Nanobody swaps against a DUF7668 domain-containing protein

The target is a DUF7668 domain-containing protein from Gammaproteobacteria: MIIEPRAVKDEESAHPIAGSWRPIFRDVVKAFAEDDFELSQVVPGVAPVDPSIASQNRAYVRNYGELLVELPEDTWATSCAQWMGQHWEVLVDLYIKGEGASDLVLTGHINELNGKPQFTVGLIYVP

The starting nanobody, numbered sequentially along its chain: EVQLVESGGGLVQAGGSLRLSCVASGITDDIGLAAWYRQPPGNERDWVATIFGEILRYADSVKGRFTVSRDNAKNTLYLQMNSLEPEDTATYYCWDEFHQIWGQGTLVTVSS

Every structure here is computed, and every verdict on binding comes from a prediction of the interface rather than a measurement.

1. What happens with D29S, in CDR1, where the binder's Asp29 has no steady contact with the target? Predicted binding stays about the same, and the starting design remains the incumbent. Ser29 finds no lasting partner either, so the lost charge probably contributed little.

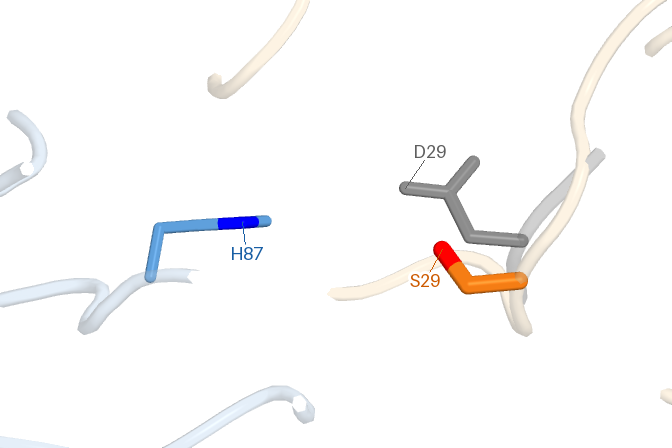
D29S near the target's His87, with the old side chain gray, the new one orange and target residues blue. Each close-up shows one of several predicted models, with close polar atoms joined by dashes; the text counts only contacts that most of the models share.

2. How does F98L fare, given that Phe98 in the binder's CDR3 rests against the target's His87 and His109? The candidate comes out level in the prediction and is not kept. Leucine reaches both histidines too, which suggests that this contact does not require an aromatic ring.

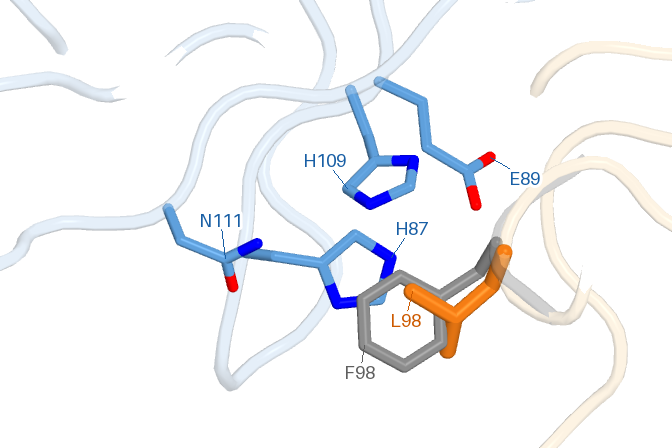
F98L with the target's His87, Glu89, His109 and Asn111.

3. What does L33S do in CDR1, where the binder's Leu33 lies against the target's Glu89 and Thr107 and hydrogen-bonds to Glu89 through its backbone? It is predicted to improve binding, and the candidate becomes the incumbent. Ser33 gives up the contact with Thr107 but keeps the backbone bond and adds a side-chain hydrogen bond to Glu89. A small hydroxyl donor probably suits that carboxylate better than a bulky hydrocarbon does.

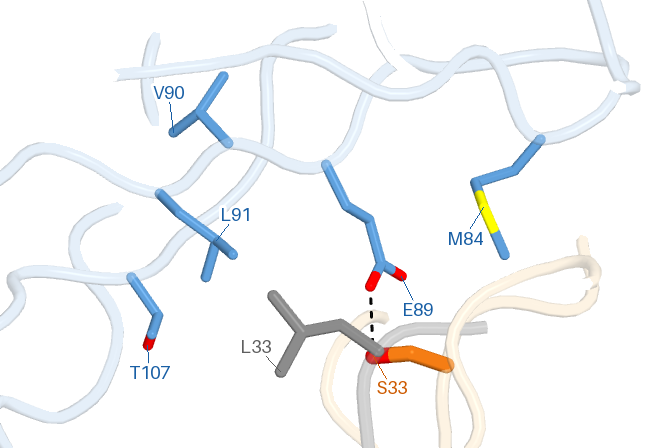
L33S with the target's Met84, Glu89, Val90, Leu91 and Thr107.

4. What comes of I31L/F52L/F98Y, one swap in each CDR? The binder's Ile31 grazes the target's Met84 and His87, Phe52 sits against Gln82, Glu89 and Leu91, and Phe98 meets His87 and His109. This candidate is expected to be a stronger binder, and all three swaps carry forward. Leu31 stays peripheral, Leu52 adds the target's Met84 to its contacts, and Tyr98 keeps both histidines while hydrogen-bonding to the target's Asn111. Extra nonpolar contact and the new bond could each help, but the swaps arrive together and none can take the credit.

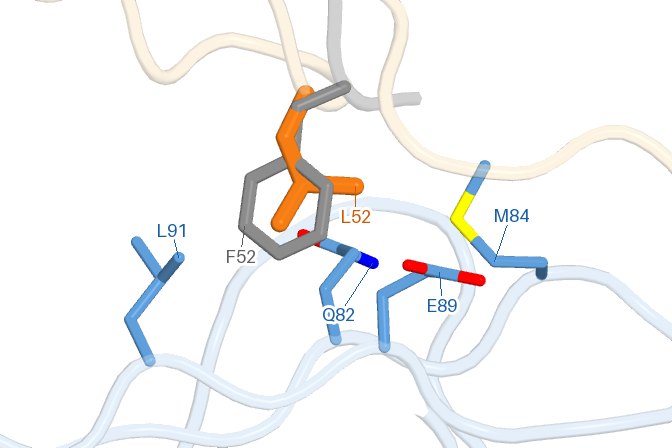
F52L with the target's Gln82, Met84, Glu89 and Leu91.

5. Where does L52M/R57S/Y98H lead? In the binder's CDR2, Leu52 contacts the target's Gln82, Met84, Glu89 and Leu91, while Arg57 only brushes Leu91, Val105 and Tyr125; in CDR3, Tyr98 engages His87, His109 and Asn111. The candidate comes out far behind in the prediction and is dropped. The nanobody is modelled in a different pose, with Met52 against the target's Ala14, His15, Pro16 and Cys80, and Ser57 and His98 making only glancing contacts elsewhere. Changing all three may undermine the earlier fit, though no single cause can be identified.

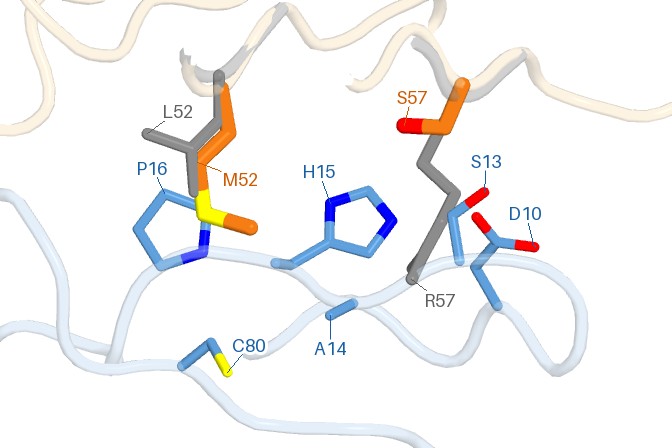
L52M/R57S, with the old binder laid onto the new pose beside the target's Asp10, Ser13, Ala14, His15, Pro16 and Cys80.

6. What about D29G, when the binder's Asp29 still has no steady partner on the target? The swap is predicted to impair binding, so aspartate stays. Gly29 has no steady contact either, and the binder's Ile55 loses touch with the target's Leu91. The contacts offer little explanation. Since serine was tolerated, glycine's extra backbone freedom may be loosening CDR1.

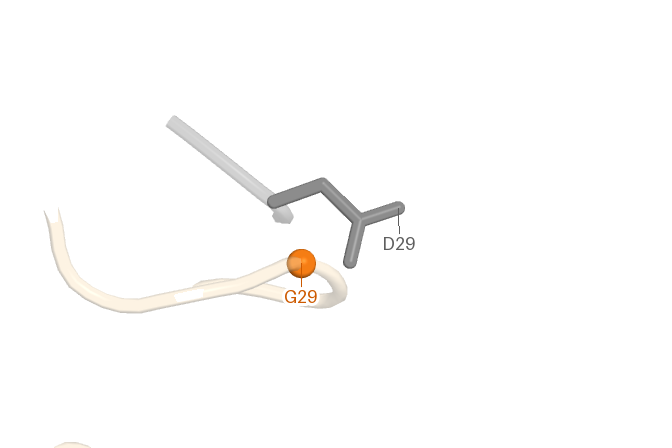
D29G, with no target residue close enough to be drawn.

7. How does the interface respond to L31Y/G32W/Q100M? The binder's Leu31 and Gly32 skim the target's Met84 and His87, with Gly32 also near Glu89, while Gln100 in CDR3 leans on Ile53 and hydrogen-bonds to the backbone of Val121. A weaker binder is expected, and the incumbent stands. Tyr31 reaches the target's Glu11 and Met84, but Trp32 makes hardly any contact, and the binder's Leu52 slips off Gln82 and Met84. Met100 keeps the target's Ile53 but has no amide for the Val121 bond. That loss, the added bulk in CDR1, or both may be responsible.

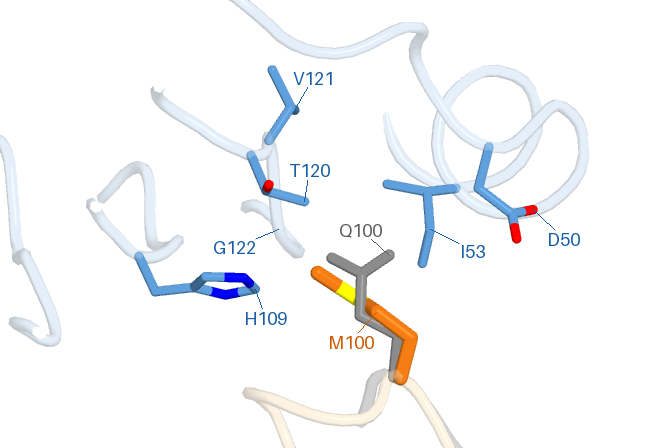
Q100M with the target's Asp50, Ile53, His109, Thr120, Val121 and Gly122.

8. What is the effect of E97D, which shortens an acidic side chain in CDR3? The binder's Glu97 lies against the target's Glu89, Gly108 and His109 and hydrogen-bonds to His109, despite sharing Glu89's negative charge. The candidate comes out behind in the prediction, so glutamate is retained. Asp97 preserves the hydrogen bond and the like-charge pairing but no longer fits snugly against His109. The shorter chain probably keeps the electrostatic cost while offering less contact.

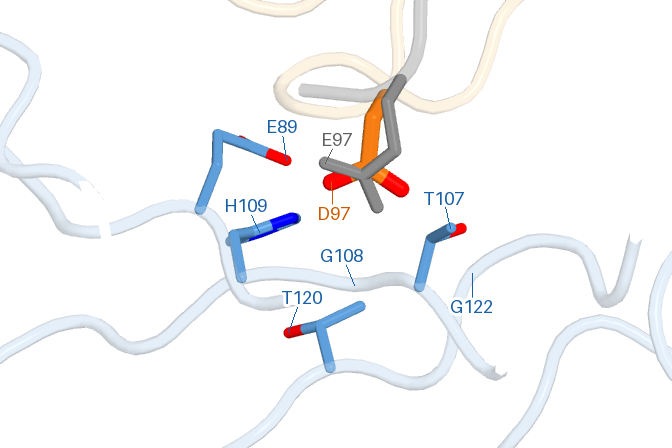
E97D with the target's Glu89, Thr107, Gly108, His109, Thr120 and Gly122.

9. What follows from S33R/E97K/Q100V, which puts two positive charges near the target's Glu89? The binder's Ser33, Glu97 and Gln100 hydrogen-bond to the target's Glu89, His109 and Val121 backbone, respectively. These swaps are predicted to impair binding severely, and none is kept. The model cannot settle on a reliable placement, so there are no new contacts to read. Replacing three hydrogen-bonding side chains at once, and perhaps crowding Glu89, may outweigh any attraction between charges.

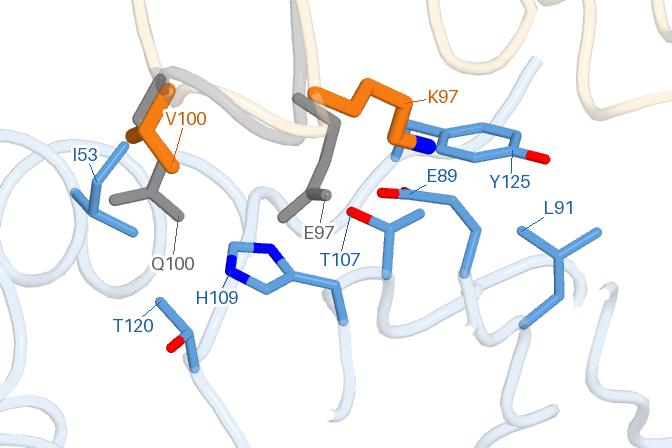
E97K/Q100V, with the variant laid onto the earlier design's pose beside the target's Ile53, Glu89, Leu91, Thr107, His109, Thr120 and Tyr125.

10. What does W95Y change in CDR3, where the binder's Trp95 spans the target's Ile53 and Leu123? The candidate is expected to be a weaker binder and is set aside. Tyr95 holds on to Leu123 but loses Ile53. Tryptophan's broad double ring appears better able to cover both nonpolar side chains.

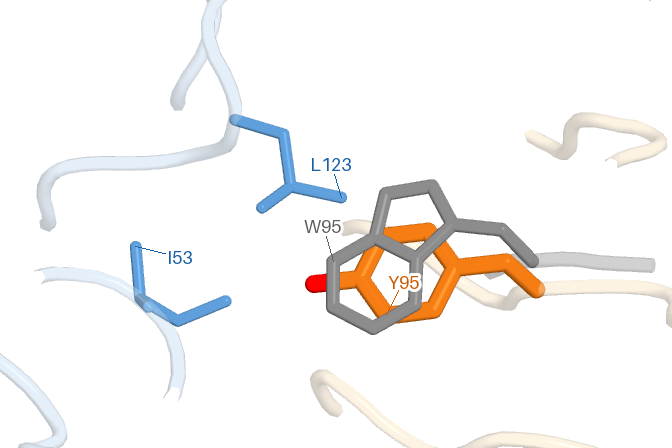
W95Y with the target's Ile53 and Leu123.

11. How does D30Y/L31V/G32V turn out in CDR1? The binder's Asp30 lightly touches the target's Gln86 and His87, and Leu31 and Gly32 are just as loosely placed near Met84 and His87. Predicted binding hardly moves, and the incumbent stays. None of the new residues holds a steady contact. In CDR2, the binder's Leu52 leaves the target's Gln82 and Met84, while Glu54 gains the target's Glu12 and Ile55 gains Ala14 and Gln82. These gains and losses may roughly cancel.

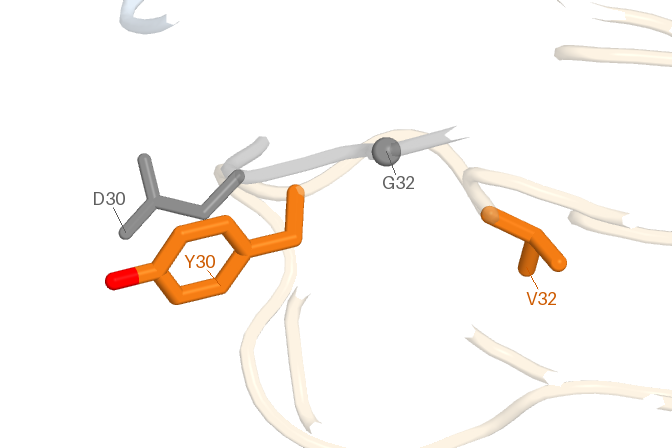
D30Y/G32V, with the old binder laid onto the new pose and no target residue close enough to be drawn.

12. What does D30N do by itself, neutralizing the binder's Asp30 at the fringe of the target's Gln86 and His87? In the prediction it comes out behind, and it is not carried forward. Asn30 actually sits closer to both residues, but the binder's Ile55 loses the target's Leu91, and its Glu97 fits less closely against His109. The setback may reflect these shifts elsewhere more than the missing charge.

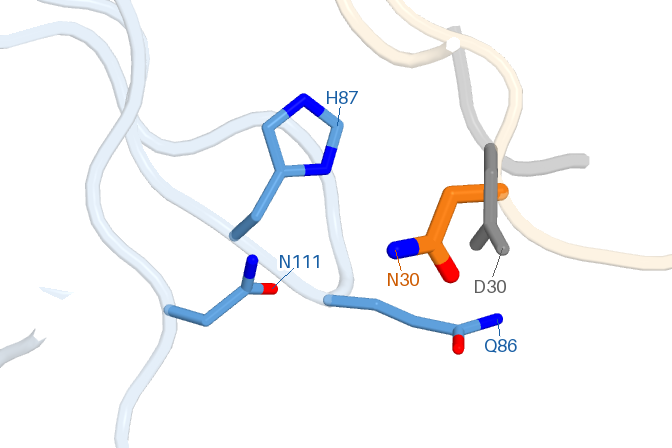
D30N with the target's Gln86, His87 and Asn111.

13. What results from I55W/Y98R/Q100N? The binder's Ile55, in CDR2, touches the target's Leu91; Tyr98 engages His87, His109 and Asn111; and Gln100 contacts Ile53 and the Val121 backbone. A far weaker binder is expected, and the swaps are discarded. No trustworthy arrangement of the complex emerges. Tryptophan might crowd its site, arginine might fit poorly between the histidines, or asparagine might fall short of Val121, but these possibilities cannot be separated.

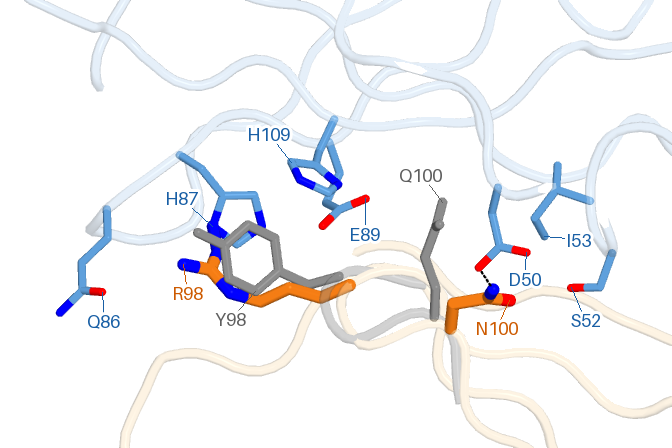
Y98R/Q100N with the target's Asp50, Ser52, Ile53, Gln86, His87, Glu89 and His109.

14. How does R57H play out in CDR2, where the binder's Arg57 makes only slight contact with the target's Leu91, Val105 and Tyr125? The candidate comes out ahead in the prediction and takes over as the incumbent. His57 hydrogen-bonds to Tyr125 and nestles against both Tyr125 and Pro127 of the target, and the binder's Thr50 now meets Tyr125 too. A compact polar ring probably fits these two target rings better than a long, flexible, charged chain.

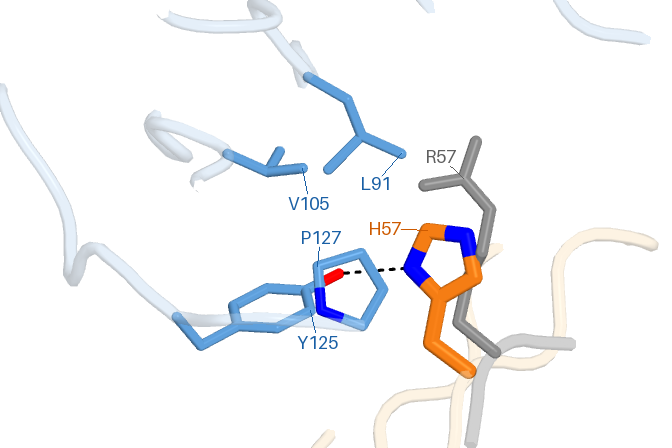
R57H with the target's Leu91, Val105, Tyr125 and Pro127.

15. What happens when L31I restores the starting residue, given that the binder's Leu31 just grazes the target's Met84 and His87? No real change in binding is predicted, so leucine remains. Ile31 is equally marginal, which suggests that the gain in candidate 4 owed more to the swaps at 52, 98 or both.

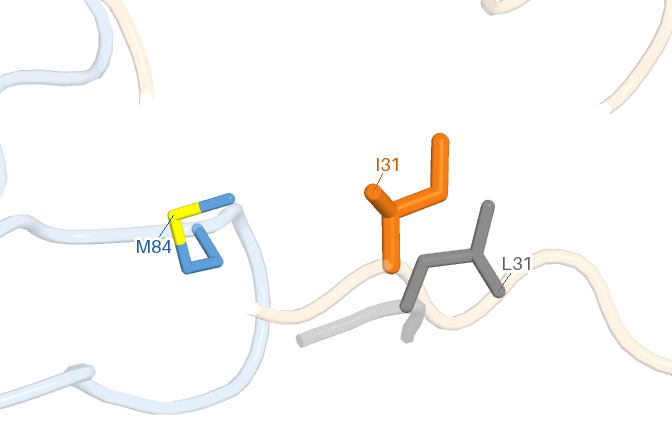
L31I beside the target's Met84.

16. And how does D30N fare in the present incumbent? Here the binder's Asp30 lies against the target's Met84, Gln86 and His87, hydrogen-bonding to the backbones of the last two and to the His87 side chain. The prediction is essentially a tie, and aspartate is kept. Asn30 trades those bonds for one to the Met84 backbone and still touches Gln86. This target loop seems to accept either arrangement, and the contrast with candidate 12 suggests that the swap's effect depends on the surrounding design.

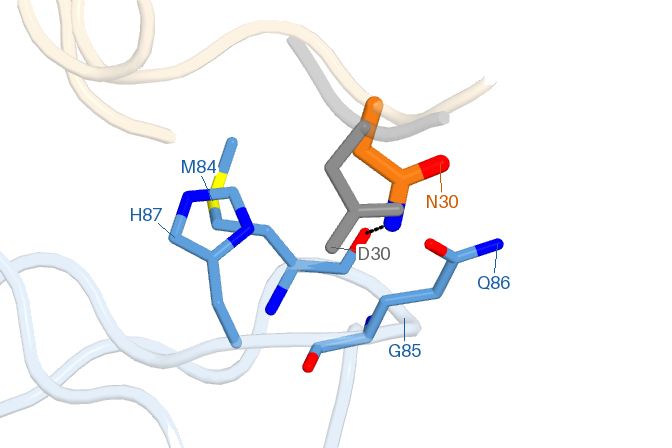
D30N with the target's Met84, Gly85, Gln86 and His87.

17. What does Y98K bring, where the binder's Tyr98 rests on the target's His87, His109 and Asn111 and hydrogen-bonds to Asn111? The candidate is expected to bind about as well as the incumbent, which stays in place. Lys98 loses Asn111 but still lies along both histidines, probably using its hydrocarbon stem. The bond to Asn111 therefore looks dispensable here.

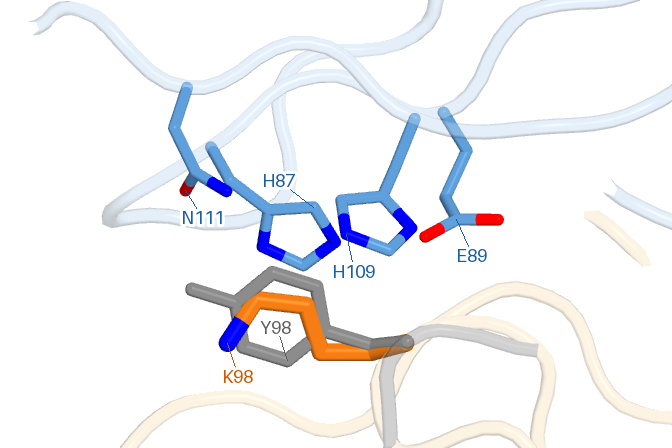
Y98K with the target's His87, Glu89, His109 and Asn111.

The best design overall is candidate 14, which carries I31L/L33S/F52L/R57H/F98Y and is predicted to bind far better than the start, with a confidently modelled interface: EVQLVESGGGLVQAGGSLRLSCVASGITDDLGSAAWYRQPPGNERDWVATILGEILHYADSVKGRFTVSRDNAKNTLYLQMNSLEPEDTATYYCWDEYHQIWGQGTLVTVSS

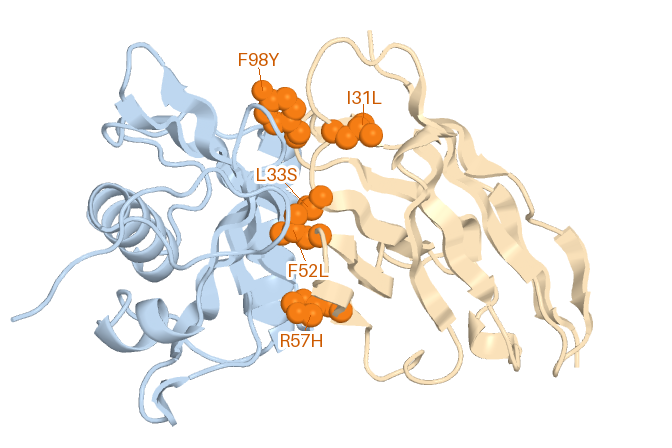
The whole final complex, with the target pale blue, the binder pale orange and the side chains that differ from the start shown as orange spheres.

What does this target want from a binder? The predictions favor a small hydrogen-bond donor, serine, at binder position 33 facing the target's Glu89, and a polar ring, histidine, at 57 against Tyr125 and Pro127. They prefer tryptophan to tyrosine at 95, covering the target's Ile53 and Leu123, and glutamate to aspartate at 97, reaching His109. The binder's framework completes the modelled surface, with Tyr37 and Trp102 on the target's Leu123 and Trp47 along Tyr125 to Pro127.

The favored design also has nonpolar Leu52 and Ile55 over the target's Leu91, and Gln100 bonded to the target's Val121 backbone, although none of these positions is tested alone. Binder position 98 is more forgiving: phenylalanine, leucine, tyrosine and lysine all reach the target's His87 and His109. Position 31 contributes little contact, and aspartate at 30 is predicted to match or beat asparagine.

The predictions argue against glycine at binder position 29, smaller side chains at 95 or 97, and combinations that replace several hydrogen-bonding residues together. Every candidate that changes the binder's Gln100 comes out behind in the prediction, always alongside other swaps, so keeping it is the cautious choice.